The target was the Drosophila protein yippee-like.

Target sequence: MVKTFQAYLPSTNRTYSCVHCRAHLASHDELISKSFQGSQGPAYLFNSVVNVACGQTEERVLLTGLHAVADIYCECCKTPLGWKYEHAYESSQKYKEGKFIIELAHMIKENGWD

Starting minibinder sequence: GEEEEEPEETLSPEQKFVILFPQFPRLVDEAIKSGGSPSLIKYAFVVFKVLMKILKKILEELEQQ

Predicted structure:
């Protein structure tokens, strides 16, 4: 069995987990916005995430302008999740810096929900 | 709304140009208003280089028609 390190979110929080391997990804308390889109559908913007690996930072032209972003992956199973905003070149977009996009297709509600 | 985002792979070169073209003068204006902030000047150059690369791609495609 391959040993993997996993961080865990408090079970009393409403949490999102990787749809493939069920590693914890984010607390609902860290959700900033539900009004984003990824290449495979709707996406959520989170202030922080756990169990996520970042790829190489690249500059990309998004609907909202030029950003420096890195793709993010589930660290446990390597499933693509979305991206991290490293830098926003336009002042109105700076609130995204350091924040994470996860597409809904890659996560499931797990703990703390009705 | 303004909070929506679409990733780069869903955008055509023409759409990228329409997005970046107005961003460049806004960034130059910010650099001027800041009294020449070195980071804002650098960012303006980065946006300008990306904008020119996209325009070149559009123009090259038109030449091949």
């Amino acid at each position: 069995m391959v040993k993997t390190f996993q961080a865990y979110l408090p079970s009393t929080n409403r949490t999102y987990s990787c749809v493939h391997c069920r590693a914890h990804l984010a607390s609902h308390d860290e959700l900033i916005s539900k009004s984003f889109q990824g290449s495979q559908g709707p996406a959520y913007l989170f202030n922080s995430v756990v169990n996520v690996a970042c790829g190489q930072t690249e500059e990309r032209v998004l609907l909202t302008g030029l950003h420096a972003v890195a793709d993010i992956y589930c660290e446990c199973c390597k499933t693509p999740l979305g991206w991290k905003y490293e830098h926003a070149y336009e002042s109105s977009q700076k609130y995204k810096e350091g924040k994470f996009i996860i597409e809904l297709a890659h996560m499931i509600k797990e703990n703390g929900w009705d | 709304g303004e909070e929506e985002e679409e990733p780069e792979e869903t955008l055509s070169p023409e759409q990228k140009f329409v997005i970046l073209f107005p961003q460049f003068p806004r960034l130059v204006d910010e650099a001027i208003k800041s009294g020449g902030s070195p980071s804002l000047i650098k960012y303006a150059f980065v946006v300008f280089k990306v904008l020119m690369k996209i325009l070149k791609k559009i123009l090259e495609e038109l030449e091949q028609q």

All structures and changes in binding described here were computed from modelled interfaces, and none was measured.

In round 1, E3->P with E8->S was likely a large setback. In the binder's N-terminal loop, E3 had only grazed the target, while E8 had rested against target R60 and V61 and hydrogen-bonded to the V61 backbone. The variant could not be placed reliably, and the starting design remained the template for further substitutions.

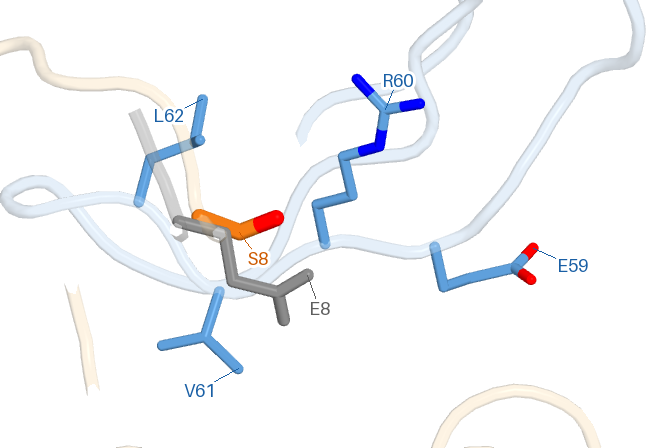
Binder E8->S is shown near target E59, R60, V61 and L62, with the old side chain gray, the new one orange and target residues blue. Each close-up shows one of several predicted models, with close polar atoms joined by dashes; only those that persist from model to model count as bonds in the text.

In round 2, the predicted interaction of the E8->S, P22->V variant gained strength over the template. Binder S8 only brushed the target, and position 22 in helix 1 made no lasting contact before or after. The benefit may have been indirect, since binder Q23 gained a hydrogen bond to target E90 and binder L27 settled against target Y89 and E90. Both substitutions were carried forward.

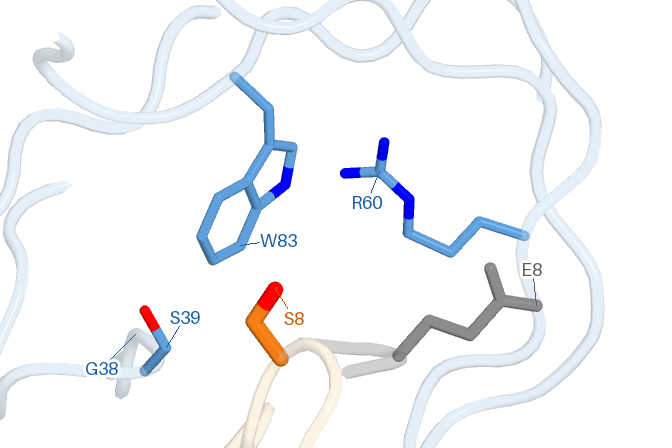
Binder E8->S is shown near target G38, S39, R60 and W83, with the old binder overlaid on the new pose.

Round 3 assessed E5->I with E9->R, and modelled binding was far weaker than the template's. Binder E5 touched the target only lightly in this template, but E9 formed a salt bridge with target R60. Reversing that charge may have introduced repulsion, although the variant gave no dependable pose to inspect.

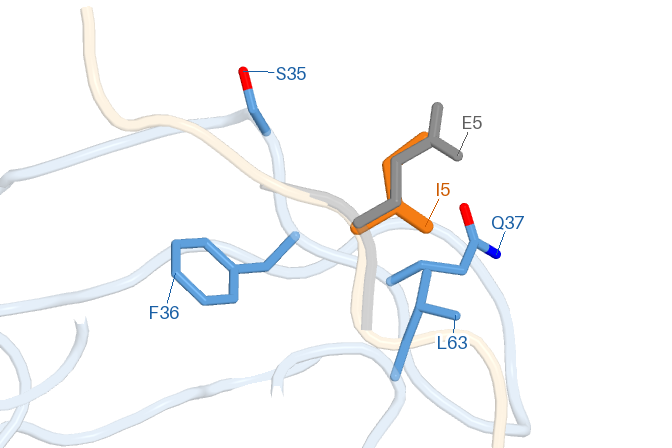
Binder E5->I is shown with target S35, F36, Q37 and L63.

In round 4, L27->R with V46->L was likely a major setback. Binder position 27 exchanged its packing against target Y89 and E90 for a hydrogen bond to the Y89 backbone. In helix 2, the larger L46 additionally reached target E59 and L66, but binder Y43 lost target H87 and binder V47 lost L66. Either substitution could have disturbed the fit of the helices.

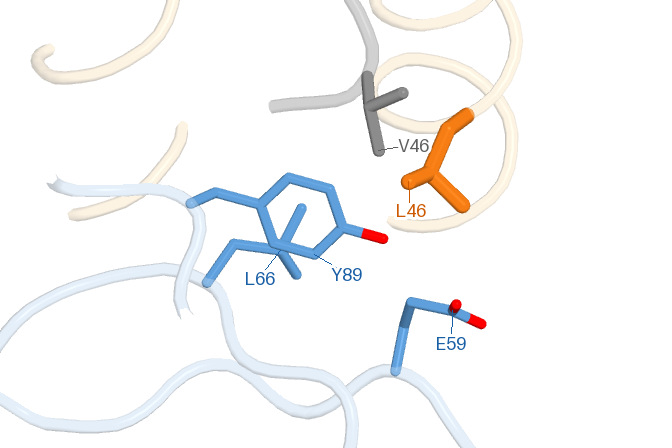
Binder V46->L is shown with target E59, L66 and Y89.

In round 5, the computed interaction of the E2->N, E5->R, R26->E variant lost much strength against the template. Both loop positions stayed marginal. In helix 1, the salt bridge from R26 to target E90 gave way to a presumably repulsive pairing of acids, and the contacts that binder Q23 and L27 had gained in round 2 disappeared.

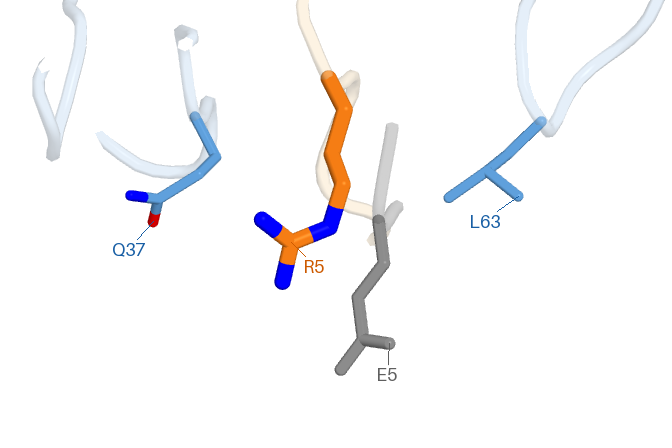
Binder E5->R is shown near target Q37 and L63, with the old binder overlaid on the new pose.

Round 6 examined L20->V with R26->Y, and predicted binding was weaker than the template's. The shorter V20 in helix 1 still touched target V61 but no longer reached L66. Tyrosine could not replace the salt bridge to target E90, and binder Q23 and L27 also let go of that residue, which may have outweighed new packing elsewhere.

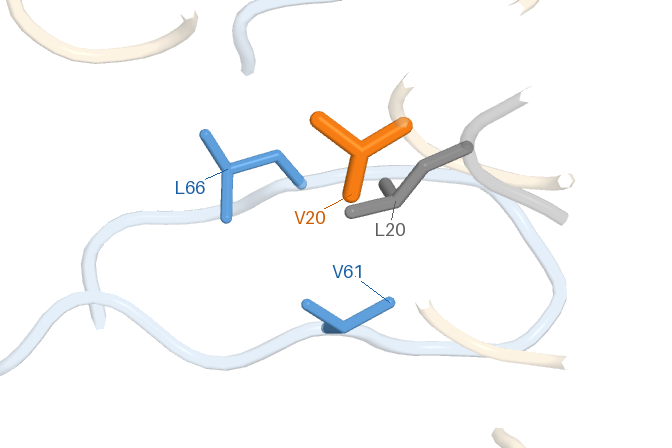
Binder L20->V is shown with target V61 and L66.

In round 7, combining E6->Q, P7->F and S8->F was likely a severe setback. Binder E6 had lain against target F36 and formed a salt bridge with K96, while binder P7 had contacted target L63. Losing a charge and a rigid proline while adding bulky rings may have unsettled the loop, but no reliable pose was available to show this.

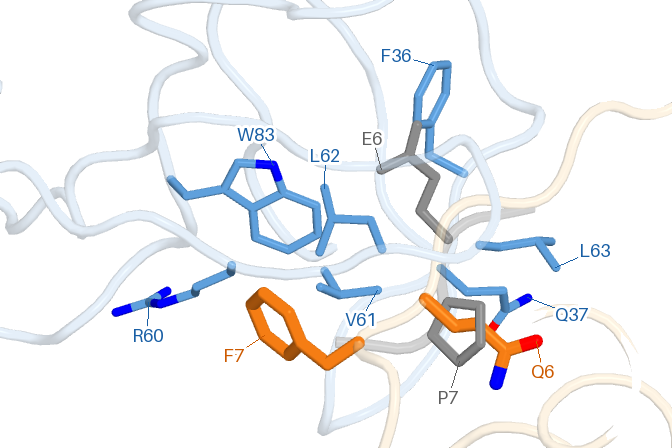
Binder E6->Q and P7->F are shown with target F36, Q37, R60, V61, L62, L63 and W83.

In round 8, the modelled interaction of the E5->F, E6->K variant weakened sharply against the template. Lysine replaced the acidic partner of target K96 with a like charge, and phenylalanine removed the neighboring acid. Because the variant's placement was uncertain, a charge mismatch remained only a plausible explanation.

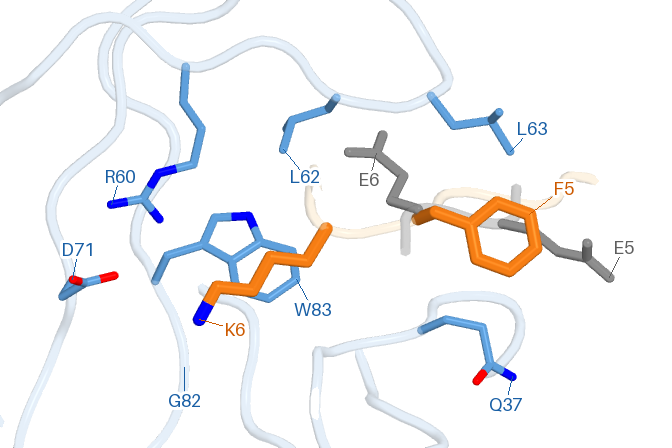
Binder E5->F and E6->K are overlaid on the earlier design's pose, near target Q37, R60, L62, L63, D71, G82 and W83.

Round 9 assessed E6->A, Y43->D and V50->F, and computed binding was stronger than the template's. Binder A6 gave up the salt bridge to target K96 but lay against target L63, pairing with it backbone to backbone. In helix 2, D43 hydrogen-bonded to target H87, where tyrosine had only packed, and kept contact with Y89. The larger F50 retained target L66 and extended to E59. No single substitution could be credited, and all three entered the template.

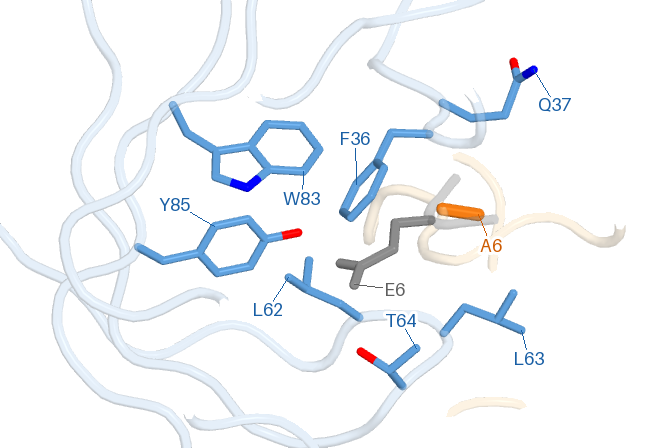
Binder E6->A is shown with target F36, Q37, L62, L63, T64, W83 and Y85.

In round 10, the set E9->P, L20->Q and L27->F was likely a large step back. Binder Q20 and F27 preserved their predecessors' packing, and Q20 added target L66. Proline, however, removed the hydrogen bond to target S39, and binder E4 lost its bonds to target S33 and S35, suggesting an unfavorable shift of the loop.

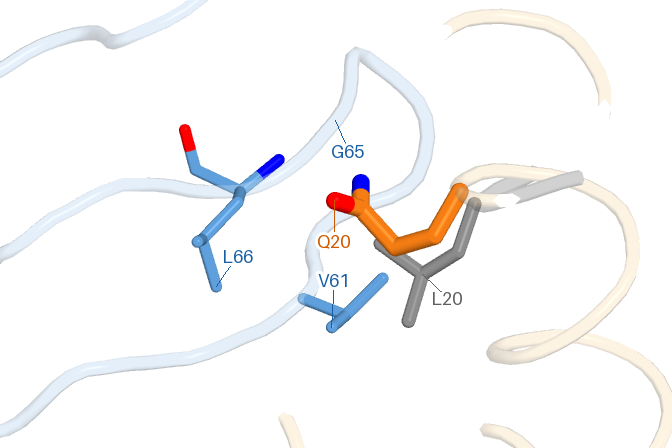
Binder L20->Q is shown with target V61, G65 and L66.

In round 11, the predicted interaction of the E2->D, L11->R, V46->A variant lost strength against the template. Binder D2 remained peripheral and A46 still met target Y89. In the loop, R11 kept target L63 and hydrogen-bonded to the V61 backbone but lost leucine's nonpolar contact with L62. Binder E4 also moved from target S33 and S35 toward Q37 and T64, apparently a poorer arrangement overall.

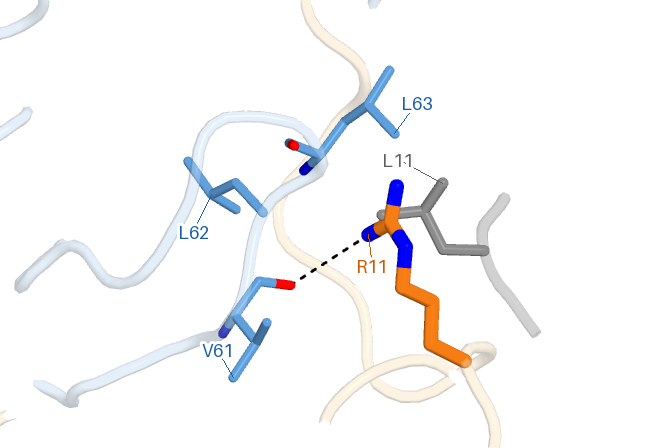
Binder L11->R is shown with target V61, L62 and L63.

Round 12 tested E2->P with E3->P, and modelled binding was stronger than the template's. Binder P2 had no persistent contact, P3 leaned on target Q37 as glutamate had, and E4 lost a backbone hydrogen bond to target K96. The contacts did not explain the gain, though prolines may have stiffened the loop. Both were carried forward.

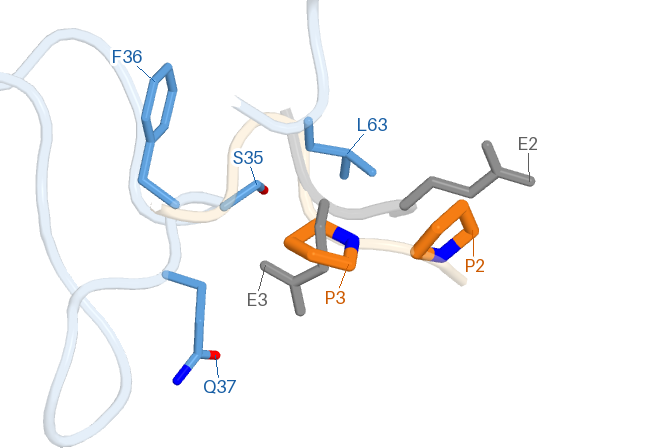
Binder E2->P and E3->P are shown with target S35, F36, Q37 and L63.

In round 13, P3->V with L27->S was likely a substantial setback. Binder V3 still contacted target Q37, whereas S27 replaced packing against target Y89 and E90 with a hydrogen bond to E90. Binder Q23 and E30 lost their hydrogen bonds to target L66 and S91, respectively. As in round 4, a polar residue seemed a poor substitute for L27, though neither round changed it alone.

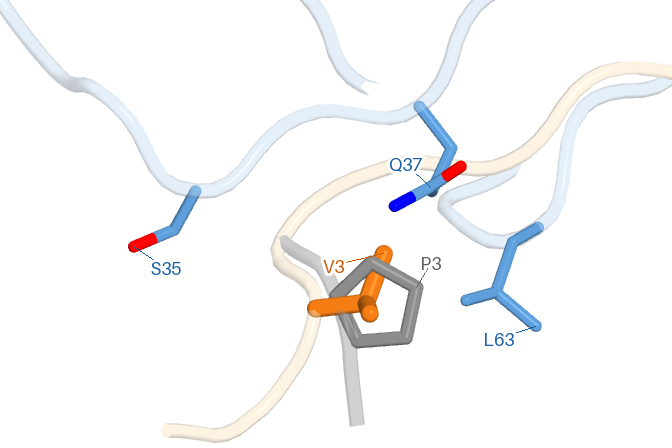
Binder P3->V is shown with target S35, Q37 and L63.

In round 14, the computed interaction of the E5->D, A6->V, D43->N variant roughly kept the strength of the template. By this stage binder E5 sat among target F36, L62, T64 and Y85, hydrogen-bonded to Q37, L63, T64 and Y85, and formed a salt bridge with K96. Aspartate preserved nearly all of this, probably because it retained the carboxylate. Binder V6 maintained the backbone pairing with target L63, and N43 traded a hydrogen bond to target H87 for one to the Y89 backbone. The template was left unchanged.

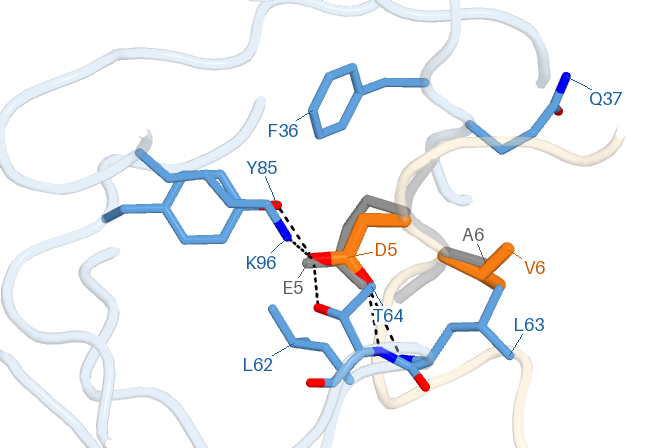
Binder E5->D and A6->V are shown with target F36, Q37, L62, L63, T64, Y85 and K96.

Round 15 assessed E5->R with I19->L, and predicted binding was much weaker than the template's. Binder R5 lost the glutamate's polar network and merely rested on target L63, consistent with a positive side chain being unsuited to a site beside target K96. Binder E4 lost its bonds to target S33 and S35, and L19 in helix 1 kept target L63 but lost V61.

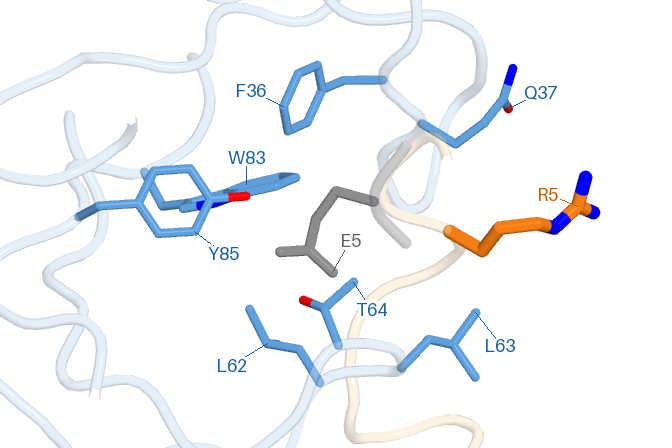
Binder E5->R is shown with target F36, Q37, L62, L63, T64, W83 and Y85.

In round 16, E5->L with E9->K was likely a setback. Leucine, unable to make the carboxylate's hydrogen bonds or salt bridge, only skimmed target S35 and F36. Binder K9 lost the hydrogen bond to target S39, and binder P3 and E4 also shed contacts, suggesting that the loop had loosened.

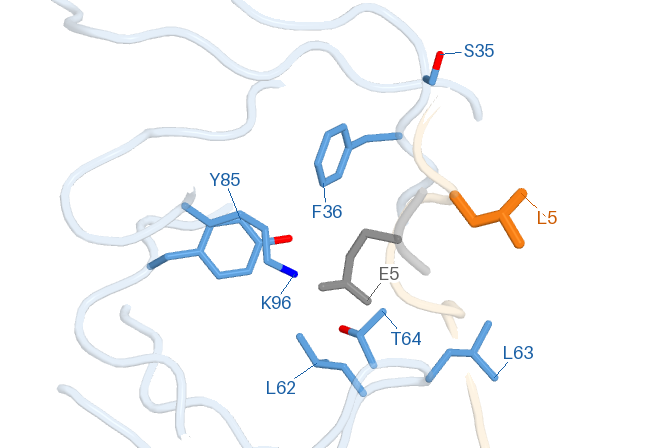
Binder E5->L is shown with target S35, F36, L62, L63, T64, Y85 and K96.

The best design was the round 12 template, carrying E2->P, E3->P, E6->A, E8->S, P22->V, Y43->D and V50->F. Its interface was modelled with confidence, and it was predicted to bind far better than the starting design.

Final sequence: GPPEEAPSETLSPEQKFVILFVQFPRLVDEAIKSGGSPSLIKDAFVVFKFLMKILKKILEELEQQ

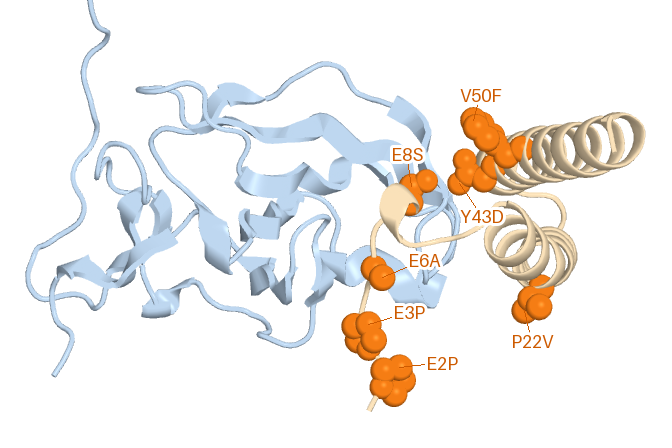
The final complex is shown with the target pale blue, the binder pale orange and side chains that differ from the start as orange spheres.

Overall, the predictions favored a binder whose N-terminal loop paired its backbone at positions 4 to 6 with target S35, Q37 and L63. An acid at position 5 engaged target T64, Y85 and K96, with aspartate apparently tolerated in place of glutamate. Prolines at positions 2 and 3 were favored as a pair, and E9 supplied a hydrogen bond to target S39. Nonpolar binder L11, I19 and L20 covered target V61 to L63, while V46, V47 and F50 covered target L66 and Y89. Around these, the predictions favored Q23 bonded to the target L66 backbone, a positive R26 facing target E90, leucine at position 27 against target Y89 and E90, and a small hydrogen-bonding residue at position 43. The changes to avoid, each seen only alongside others, were basic or hydrophobic residues at position 5, basic residues or proline at 9, arginine at 11, loss of the positive charge at 26, and polar residues at 27.